# Side-chain edits in a minibinder against bacterial single-stranded DNA-binding protein

An exposed tryptophan marks this site on bacterial single-stranded DNA-binding protein, offering a broad aromatic face among strands rich in lysine and arginine. An 88-residue helical minibinder is modelled against it. All structures and binding outcomes here come from computational prediction, and none is measured.

Target sequence: MINTVILVGRVGQAPSIKYYESGKVQTAFSLAVNRPKRSQDLEDITDWFRVELWGRFAEIANEYIRRGTLLGIEGKLEFKKWKDVNGVEKESFIILASNFRLLSNRNDIEIPSPEN

Starting binder: GRPLKYSREEGERIAREFFKALMAKASPEIARRLEFIFFDYALAFSGEEEPAVSDSEFAFLKDLKILIGGDPELSRRFVEFVRELQSQ

Predicted complex (target, then binder):
């Protein structure tokens, strides 16, 4: 079946990195994606996504990605269950990224790619 | 550093109350970033495997401290929050 997401946006909340005892490594950050159809108002609508990177990419991403970084990602949607600040159970989409490309002020900086 | 001393569930409840209080006082931009930090925290501790000790905890607290560091009131509440997490 098909589950593919491609986004270009700017990092909002800076990356956090987590190390697990199993040896897994995760980097997560928020990505802001502006909607193109808000030209009639001065105010843009921004969609916010949580992006997760795992494995070899996680440490590289944590080093190179910061608030305001323009980047492209490729990945898939994944549902997560969690409890919000009021203790209410929610389901939210996150983006489980398999690839990213840095497009900010360090544009075209070579980023080590994971093996597909 | 100082690791959290709460069980996963108690830590979530205390963090939830703290983030709710901070978000009520924050500008919309800061509130949204606080919400992401909480979401990241909640996801990390809702899974089968918890992150390895201390460095992940410090990263969470560092991110939070940086975000609110320009506001004396929020910084004071942050210090109280850390103390509360460590008092159990």
């Amino acid at each position: 079946m098909i589950n593919t997401v491609i986004l270009v946006g700017r990092v909002g909340q800076a990356p956090s990195i987590k190390y697990y005892e199993s040896g897994k490594v995760q980097t997560a950050f928020s990505l802001a994606v502006n909607r193109p159809k808000r030209s009639q108002d001065l105010e843009d609508i921004t969609d916010w996504f949580r992006v997760e990177l795992w494995g070899r990419f996680a440490e590289i991403a944590n080093e190179y990605i910061r608030r305001g970084t323009l980047l492209g990602i490729e990945g898939k949607l994944e549902f997560k269950k969690w409890k919000d600040v009021n203790g209410v159970e929610k389901e939210s989409f996150i983006i489980l990224a398999s690839n990213f490309r840095l497009l900010s002020n360090r544009n075209d900086i070579e980023i080590p790619s994971p093996e597909n | 550093g100082r690791p959290l001393k709460y069980s996963r569930e108690e830590g979530e409840r205390i963090a939830r109350e703290f983030f709710k209080a901070l978000m009520a006082k924050a500008s919309p931009e800061i509130a949204r970033r606080l919400e992401f930090i909480f979401f990241d925290y909640a996801l990390a501790f809702s899974g089968e495997e918890e992150p390895a000790v201390s460095d992940s905890e410090f990263a969470f607290l560092k991110d939070l401290k940086i975000l609110i560091g320009g506001d004396p009131e929020l910084s004071r509440r942050f210090v109280e929050f850390v103390r509360e997490l460590q008092s159990q």

Binder helix 2 lies across the strands. Its Phe38 and Phe39 meet the tryptophan, target Trp82, while its Asp40 pairs with target Lys18 and Arg50. Helix 1 rests against target Val85, and the loop after helix 2 reaches target Tyr20. Each design is compared with the parent sequence, the best one obtained up to that point.

## F38Y+F39M

F38Y+F39M, in helix 2, is predicted to be helpful and becomes the parent sequence. Tyr38 keeps the old ring's contacts with target Trp82, Asp84 and Val85. The flexible Met39 stays against target Arg50 and Trp82 but leaves Ser92 and Ile94, and binder Asp63 gains a hydrogen bond to target Ser16. Neither edit can be credited alone.

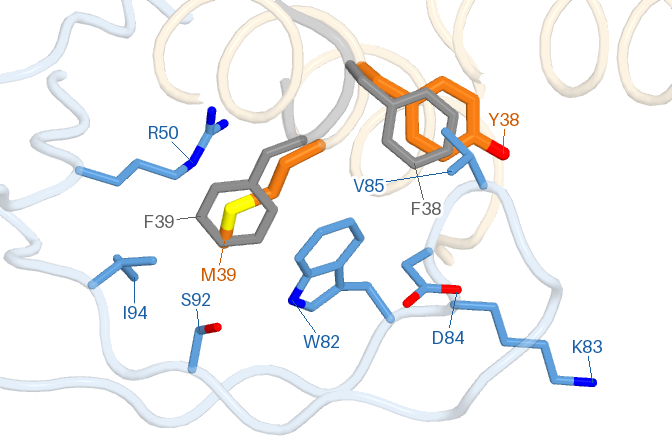
F38Y+F39M near target Arg50, Trp82 and Val85, with old side chains gray, new ones orange and target residues blue. Throughout, dashed lines are the polar contacts of just the one model drawn; the description keeps to bonds found in a majority of the models.

## E49K

The loop edit E49K gives a predicted gain and is carried forward. Glu49 contacts target Tyr20, Glu21, Ser22 and Lys24. In a shifted pose, Lys49 instead forms a salt bridge with target Glu52, hydrogen-bonds to Gln26 and lies against Trp54. The reversed charge plausibly suits this patch, despite the nearby positive charge of target Arg50.

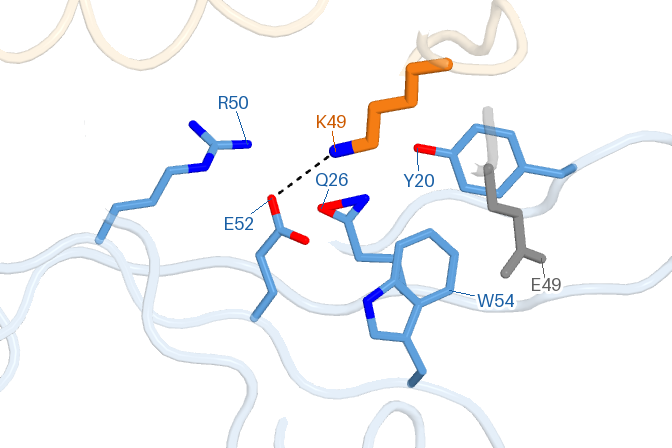
E49K with target Tyr20, Gln26, Glu52 and Trp54, the old binder superimposed on the new pose.

## A42S+S56E

A42S+S56E is predicted to be harmless but brings no improvement, so the parent sequence stands. In helix 2, Ser42 retains alanine's contact with target Trp82 and adds a hydrogen bond to the Lys83 backbone. Position 56, in helix 3, only grazes target Pro15 and Ser16 with either side chain.

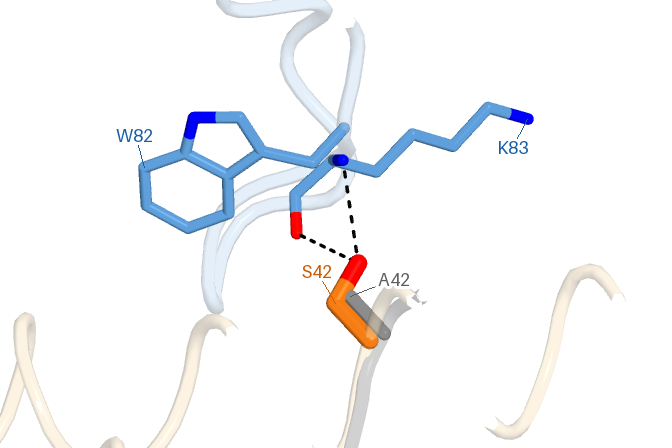
A42S beside target Trp82 and Lys83.

## R32D+F36R

A large predicted loss follows R32D+F36R in helix 2. In the parent sequence, Arg32 lies against target Trp48, and Phe36 covers target Ala28, Phe29, Ser30 and Arg50. Neither replacement holds a steady contact. Aspartate may be too short, and arginine a poor substitute for a ring beside a positive residue.

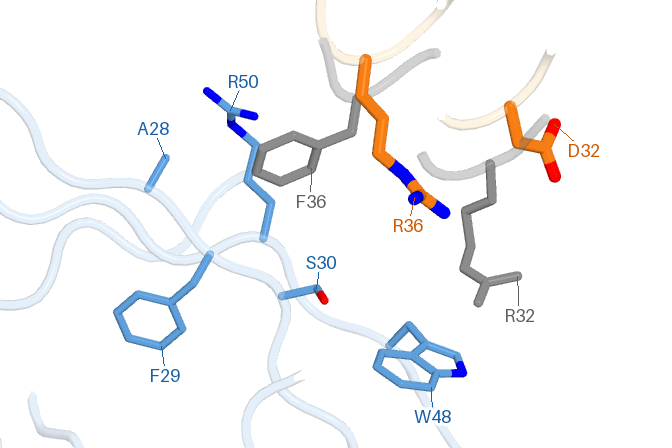
R32D+F36R with target Ala28, Phe29, Ser30, Trp48 and Arg50.

## K49Q

K49Q leaves predicted binding about the same and is not kept. Gln49 gives up the lysine's contacts with target Gln26, Glu52 and Trp54 and merely brushes Tyr20. Those contacts therefore look dispensable, and the earlier gain may owe more to removing glutamate than to adding lysine.

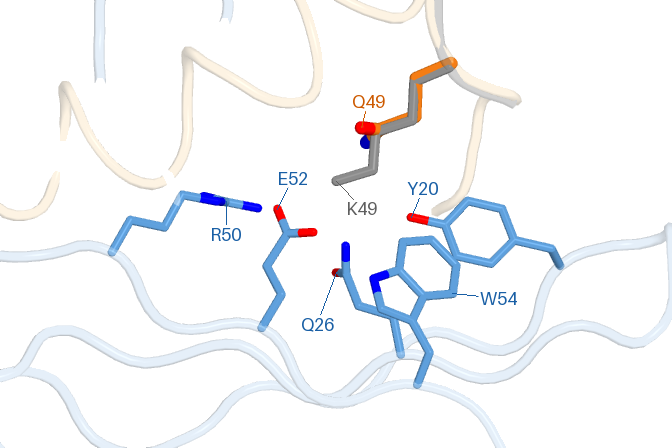
K49Q with target Tyr20, Gln26, Glu52 and Trp54.

## F19Y+E50V

F19Y+E50V is predicted to be very harmful, and the binder can no longer be placed reliably. Phe19 in helix 1 only skims target Val85, whereas loop residue Glu50 rests on target Tyr20 and hydrogen-bonds to the side chain and backbone of Ser22. A valine side chain cannot make these bonds, which may contribute.

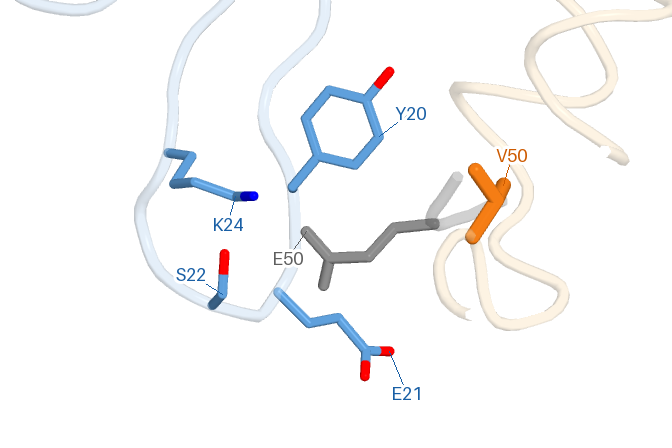
E50V near target Tyr20, Glu21, Ser22 and Lys24.

## R33N+M39P

With R33N+M39P, the predicted loss is large and the pose becomes uncertain. In the parent sequence, Arg33 touches target Gln13, and Met39 sits among target Lys80, Trp82 and Ile94. Proline lacks the backbone hydrogen that a helix uses for bonding and could distort helix 2, although shortening residue 33 may also matter.

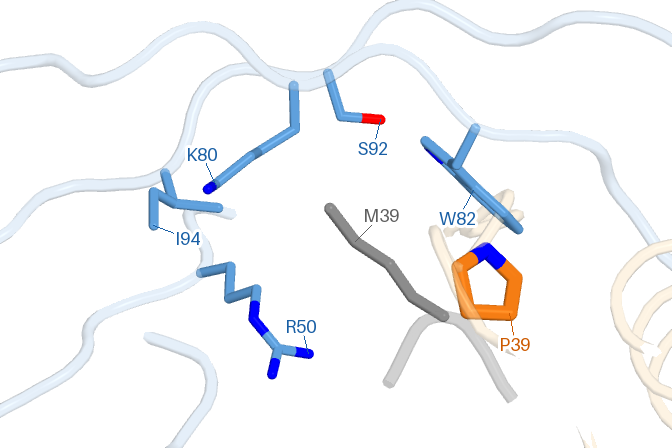
M39P superimposed on the earlier pose, with target Lys80, Trp82 and Ile94.

## F19M+E50I

F19M+E50I produces a large predicted loss. Met19 remains as marginal to target Val85 as phenylalanine, while Ile50 drops the hydrogen bonds to target Ser22 and scarcely reaches Tyr20. Binder Phe36 also loses its backbone hydrogen bond to target Arg50. The loop's polar attachment is the likelier cause, though it is not isolated.

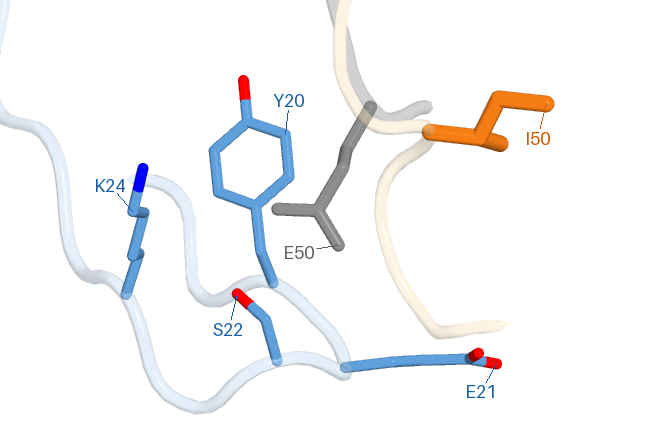
E50I near target Tyr20, Glu21, Ser22 and Lys24.

## M39Y+D40W

The helix 2 pair M39Y+D40W is predicted to be strongly harmful. Tyr39 stays on target Trp82 and Ile94 and adds a hydrogen bond to Ser92. Trp40 meets target Ala28, Glu52 and Ile94, but forfeits aspartate's salt bridges to Lys18 and Arg50. The added packing apparently cannot make up for lost charge pairing.

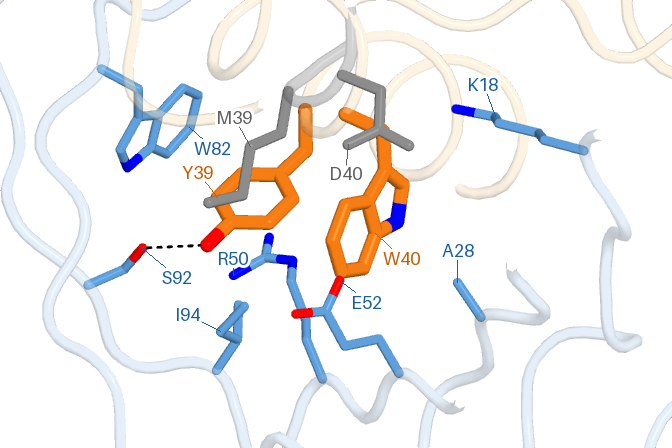
M39Y+D40W with target Lys18, Arg50, Trp82 and Ser92.

## R32I+E50F

For R32I+E50F, the prediction is a large loss. Ile32 preserves arginine's contact with target Trp48, but Phe50 finds no lasting partner in place of target Tyr20 and Ser22. Binder Phe36 also slips off target Ala28 and Phe29, suggesting a disturbance that extends beyond the edited positions.

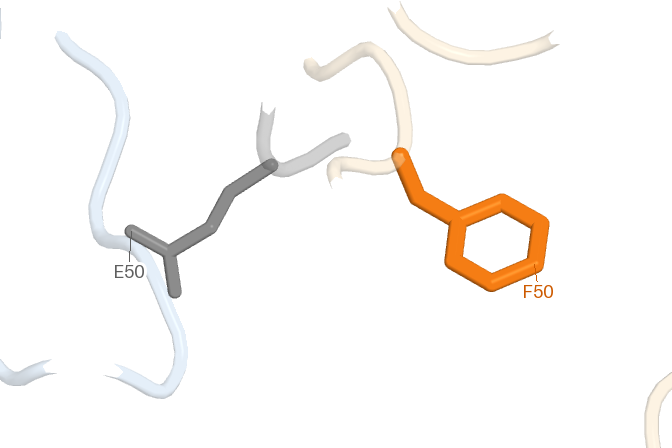
E50F, the old binder superimposed on the new pose, with no target residue close enough to draw.

## L4R

L4R is predicted to be harmless, without a benefit that would change the parent sequence. This loop position near the binder's amino terminus has no persistent target contact as leucine or arginine, which probably explains its tolerance of a new charge.

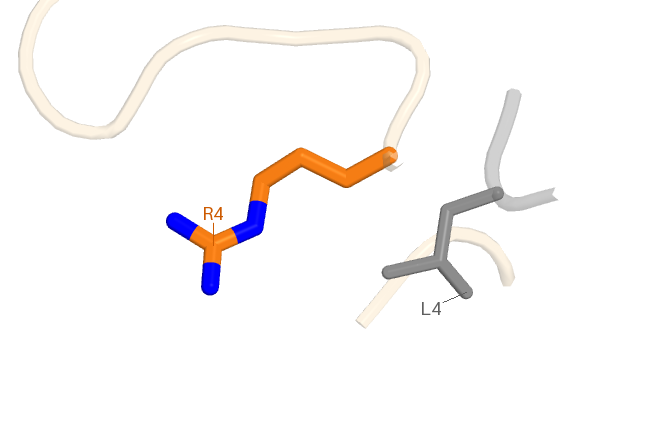
L4R, with no target residue near enough to show.

## Y38L+E50R

Y38L+E50R brings a large predicted loss and leaves no dependable pose. It removes both the helix 2 ring that lies on target Trp82, Asp84 and Val85 and the loop glutamate bonded to target Ser22. Reduced packing, reversed charge or both could be responsible.

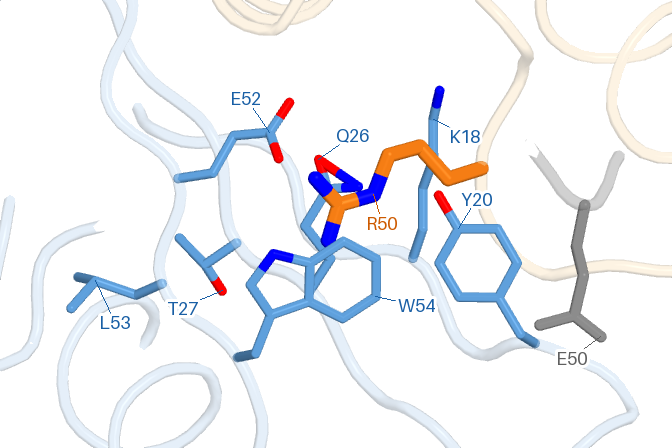
E50R superimposed on the earlier pose, with target Lys18, Tyr20, Glu52 and Trp54.

## R32E+L43D

R32E+L43D, in helix 2, is predicted to be very harmful. Glu32 loses arginine's hold on target Trp48, and Asp43 exchanges leucine's packing against target Trp82 for a salt bridge with Lys80. The new ion pair seems a poor return for contact with these tryptophans.

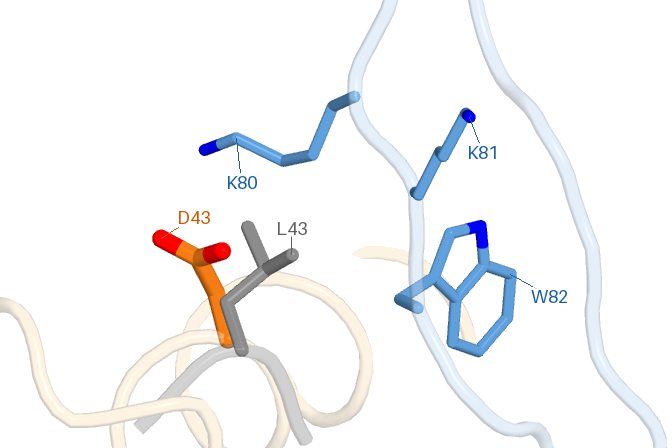
L43D beside target Lys80, Lys81 and Trp82.

## M39P+A52P

A large predicted loss accompanies M39P+A52P. Pro39 keeps target Trp82 but loses Lys80 and Ile94, while Pro52 in the loop retains alanine's contacts with target Lys18 and Tyr20. Binder Arg32, Arg33 and Glu35 also lose contacts, consistent with proline disturbing helix 2.

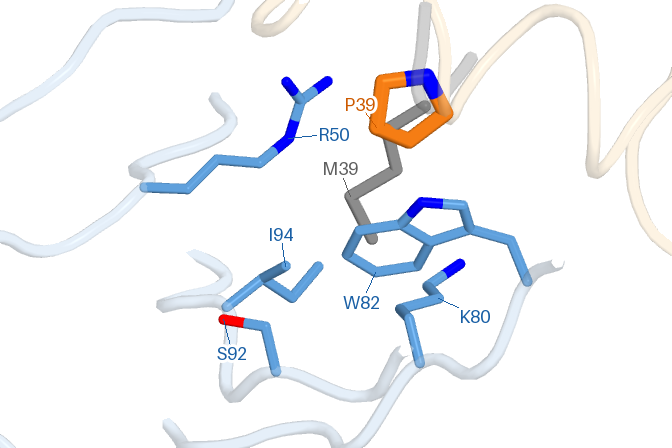
M39P with target Arg50, Lys80, Trp82 and Ile94.

## I30E

I30E is neutral in the prediction and is not retained. Although it belongs to helix 2, position 30 does not steadily engage the target with either residue. Binder Lys49 loses its hydrogen bond to target Gln26 at no evident cost.

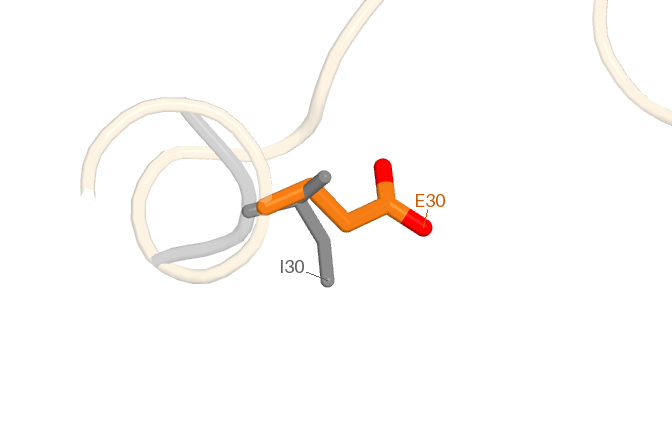
I30E, with no target residue within drawing distance.

## D40W

On its own, D40W is predicted to be severely harmful. The salt bridges to target Lys18 and Arg50 disappear and the pose shifts. Trp40 takes over target Ala28, Phe29, Ser30 and Arg50, while binder Phe36 moves toward target Trp48 and Phe49. This edit thus suffices for a large loss, probably through both missing charge and added bulk.

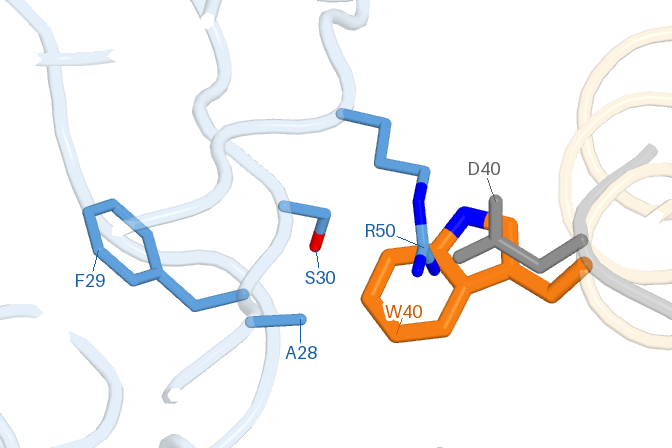
D40W with target Ala28, Phe29, Ser30 and Arg50, the old binder superimposed on the new pose.

## A42S+E84F

A42S+E84F yields a predicted gain and becomes the parent sequence. Ser42 again keeps target Trp82 and bonds to the Lys83 backbone, and binder Ser54 gains a hydrogen bond to the backbone of target Ile17. Binder position 84, in helix 4, has no steady target contact before or after. Since A42S+S56E is neutral, the contacts do not establish which edit helps.

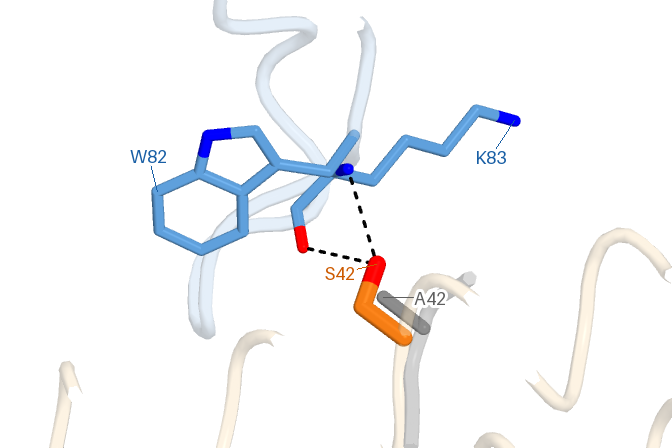
A42S next to target Trp82 and Lys83.

## Y38N

Y38N results in a large predicted loss. Tyr38 lies against target Asp84 and Val85, whereas the small, polar Asn38 reaches only target Trp82. Binder Phe36 also leaves target Ala28 and Phe29, so the ring at position 38 may help seat the whole helix.

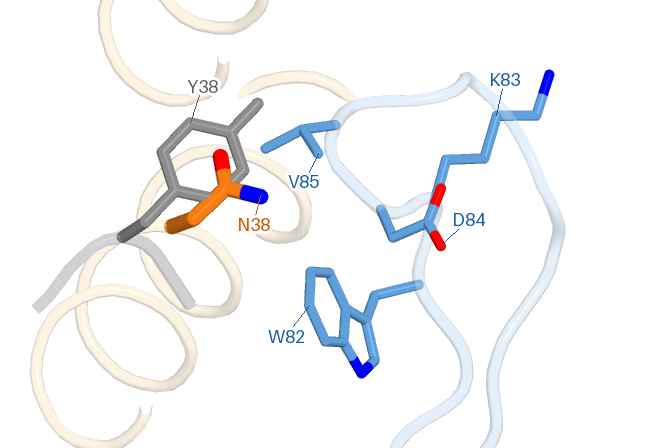
Y38N with target Trp82, Lys83, Asp84 and Val85.

## F38Y+F39M+A42S+E49K+E84F

The best design overall carries F38Y+F39M+A42S+E49K+E84F. It shows a large predicted gain over the starting binder, with a confidently modelled interface.

Final binder: GRPLKYSREEGERIAREFFKALMAKASPEIARRLEFIYMDYSLAFSGEKEPAVSDSEFAFLKDLKILIGGDPELSRRFVEFVRFLQSQ

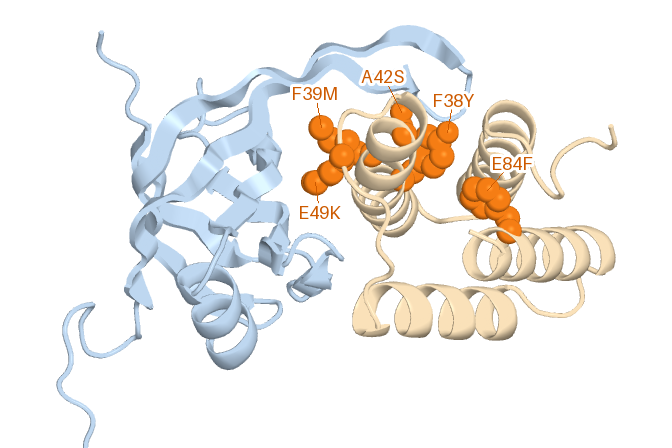
The final complex, with the target pale blue, the binder pale orange and side chains that differ from the start as orange spheres.

The predictions favor an interface carried by helix 2. The clearest preferences, each supported by a single edit, are aspartate over tryptophan at position 40, facing target Lys18 and Arg50, and an aromatic ring over a small polar group at 38, against target Asp84 and Val85. Paired edits suggest keeping Phe36 on the strand around target Phe29, Arg32 on target Trp48, and nonpolar Met39 and Leu43 on target Trp82. Alanine and serine both fit at 42.

In the following loop, the predictions favor lysine or glutamine over glutamate at 49, but glutamate at 50, beside target Tyr20 and Ser22. Every design replacing Glu50 fares much worse, although each also carries a second edit. Positions 4 and 30, which lack steady target contacts, tolerate charge. The changes to avoid, on these predictions, are proline within helix 2, acidic residues at 32 and 43, and hydrophobic replacements for the acids at 40 and 50.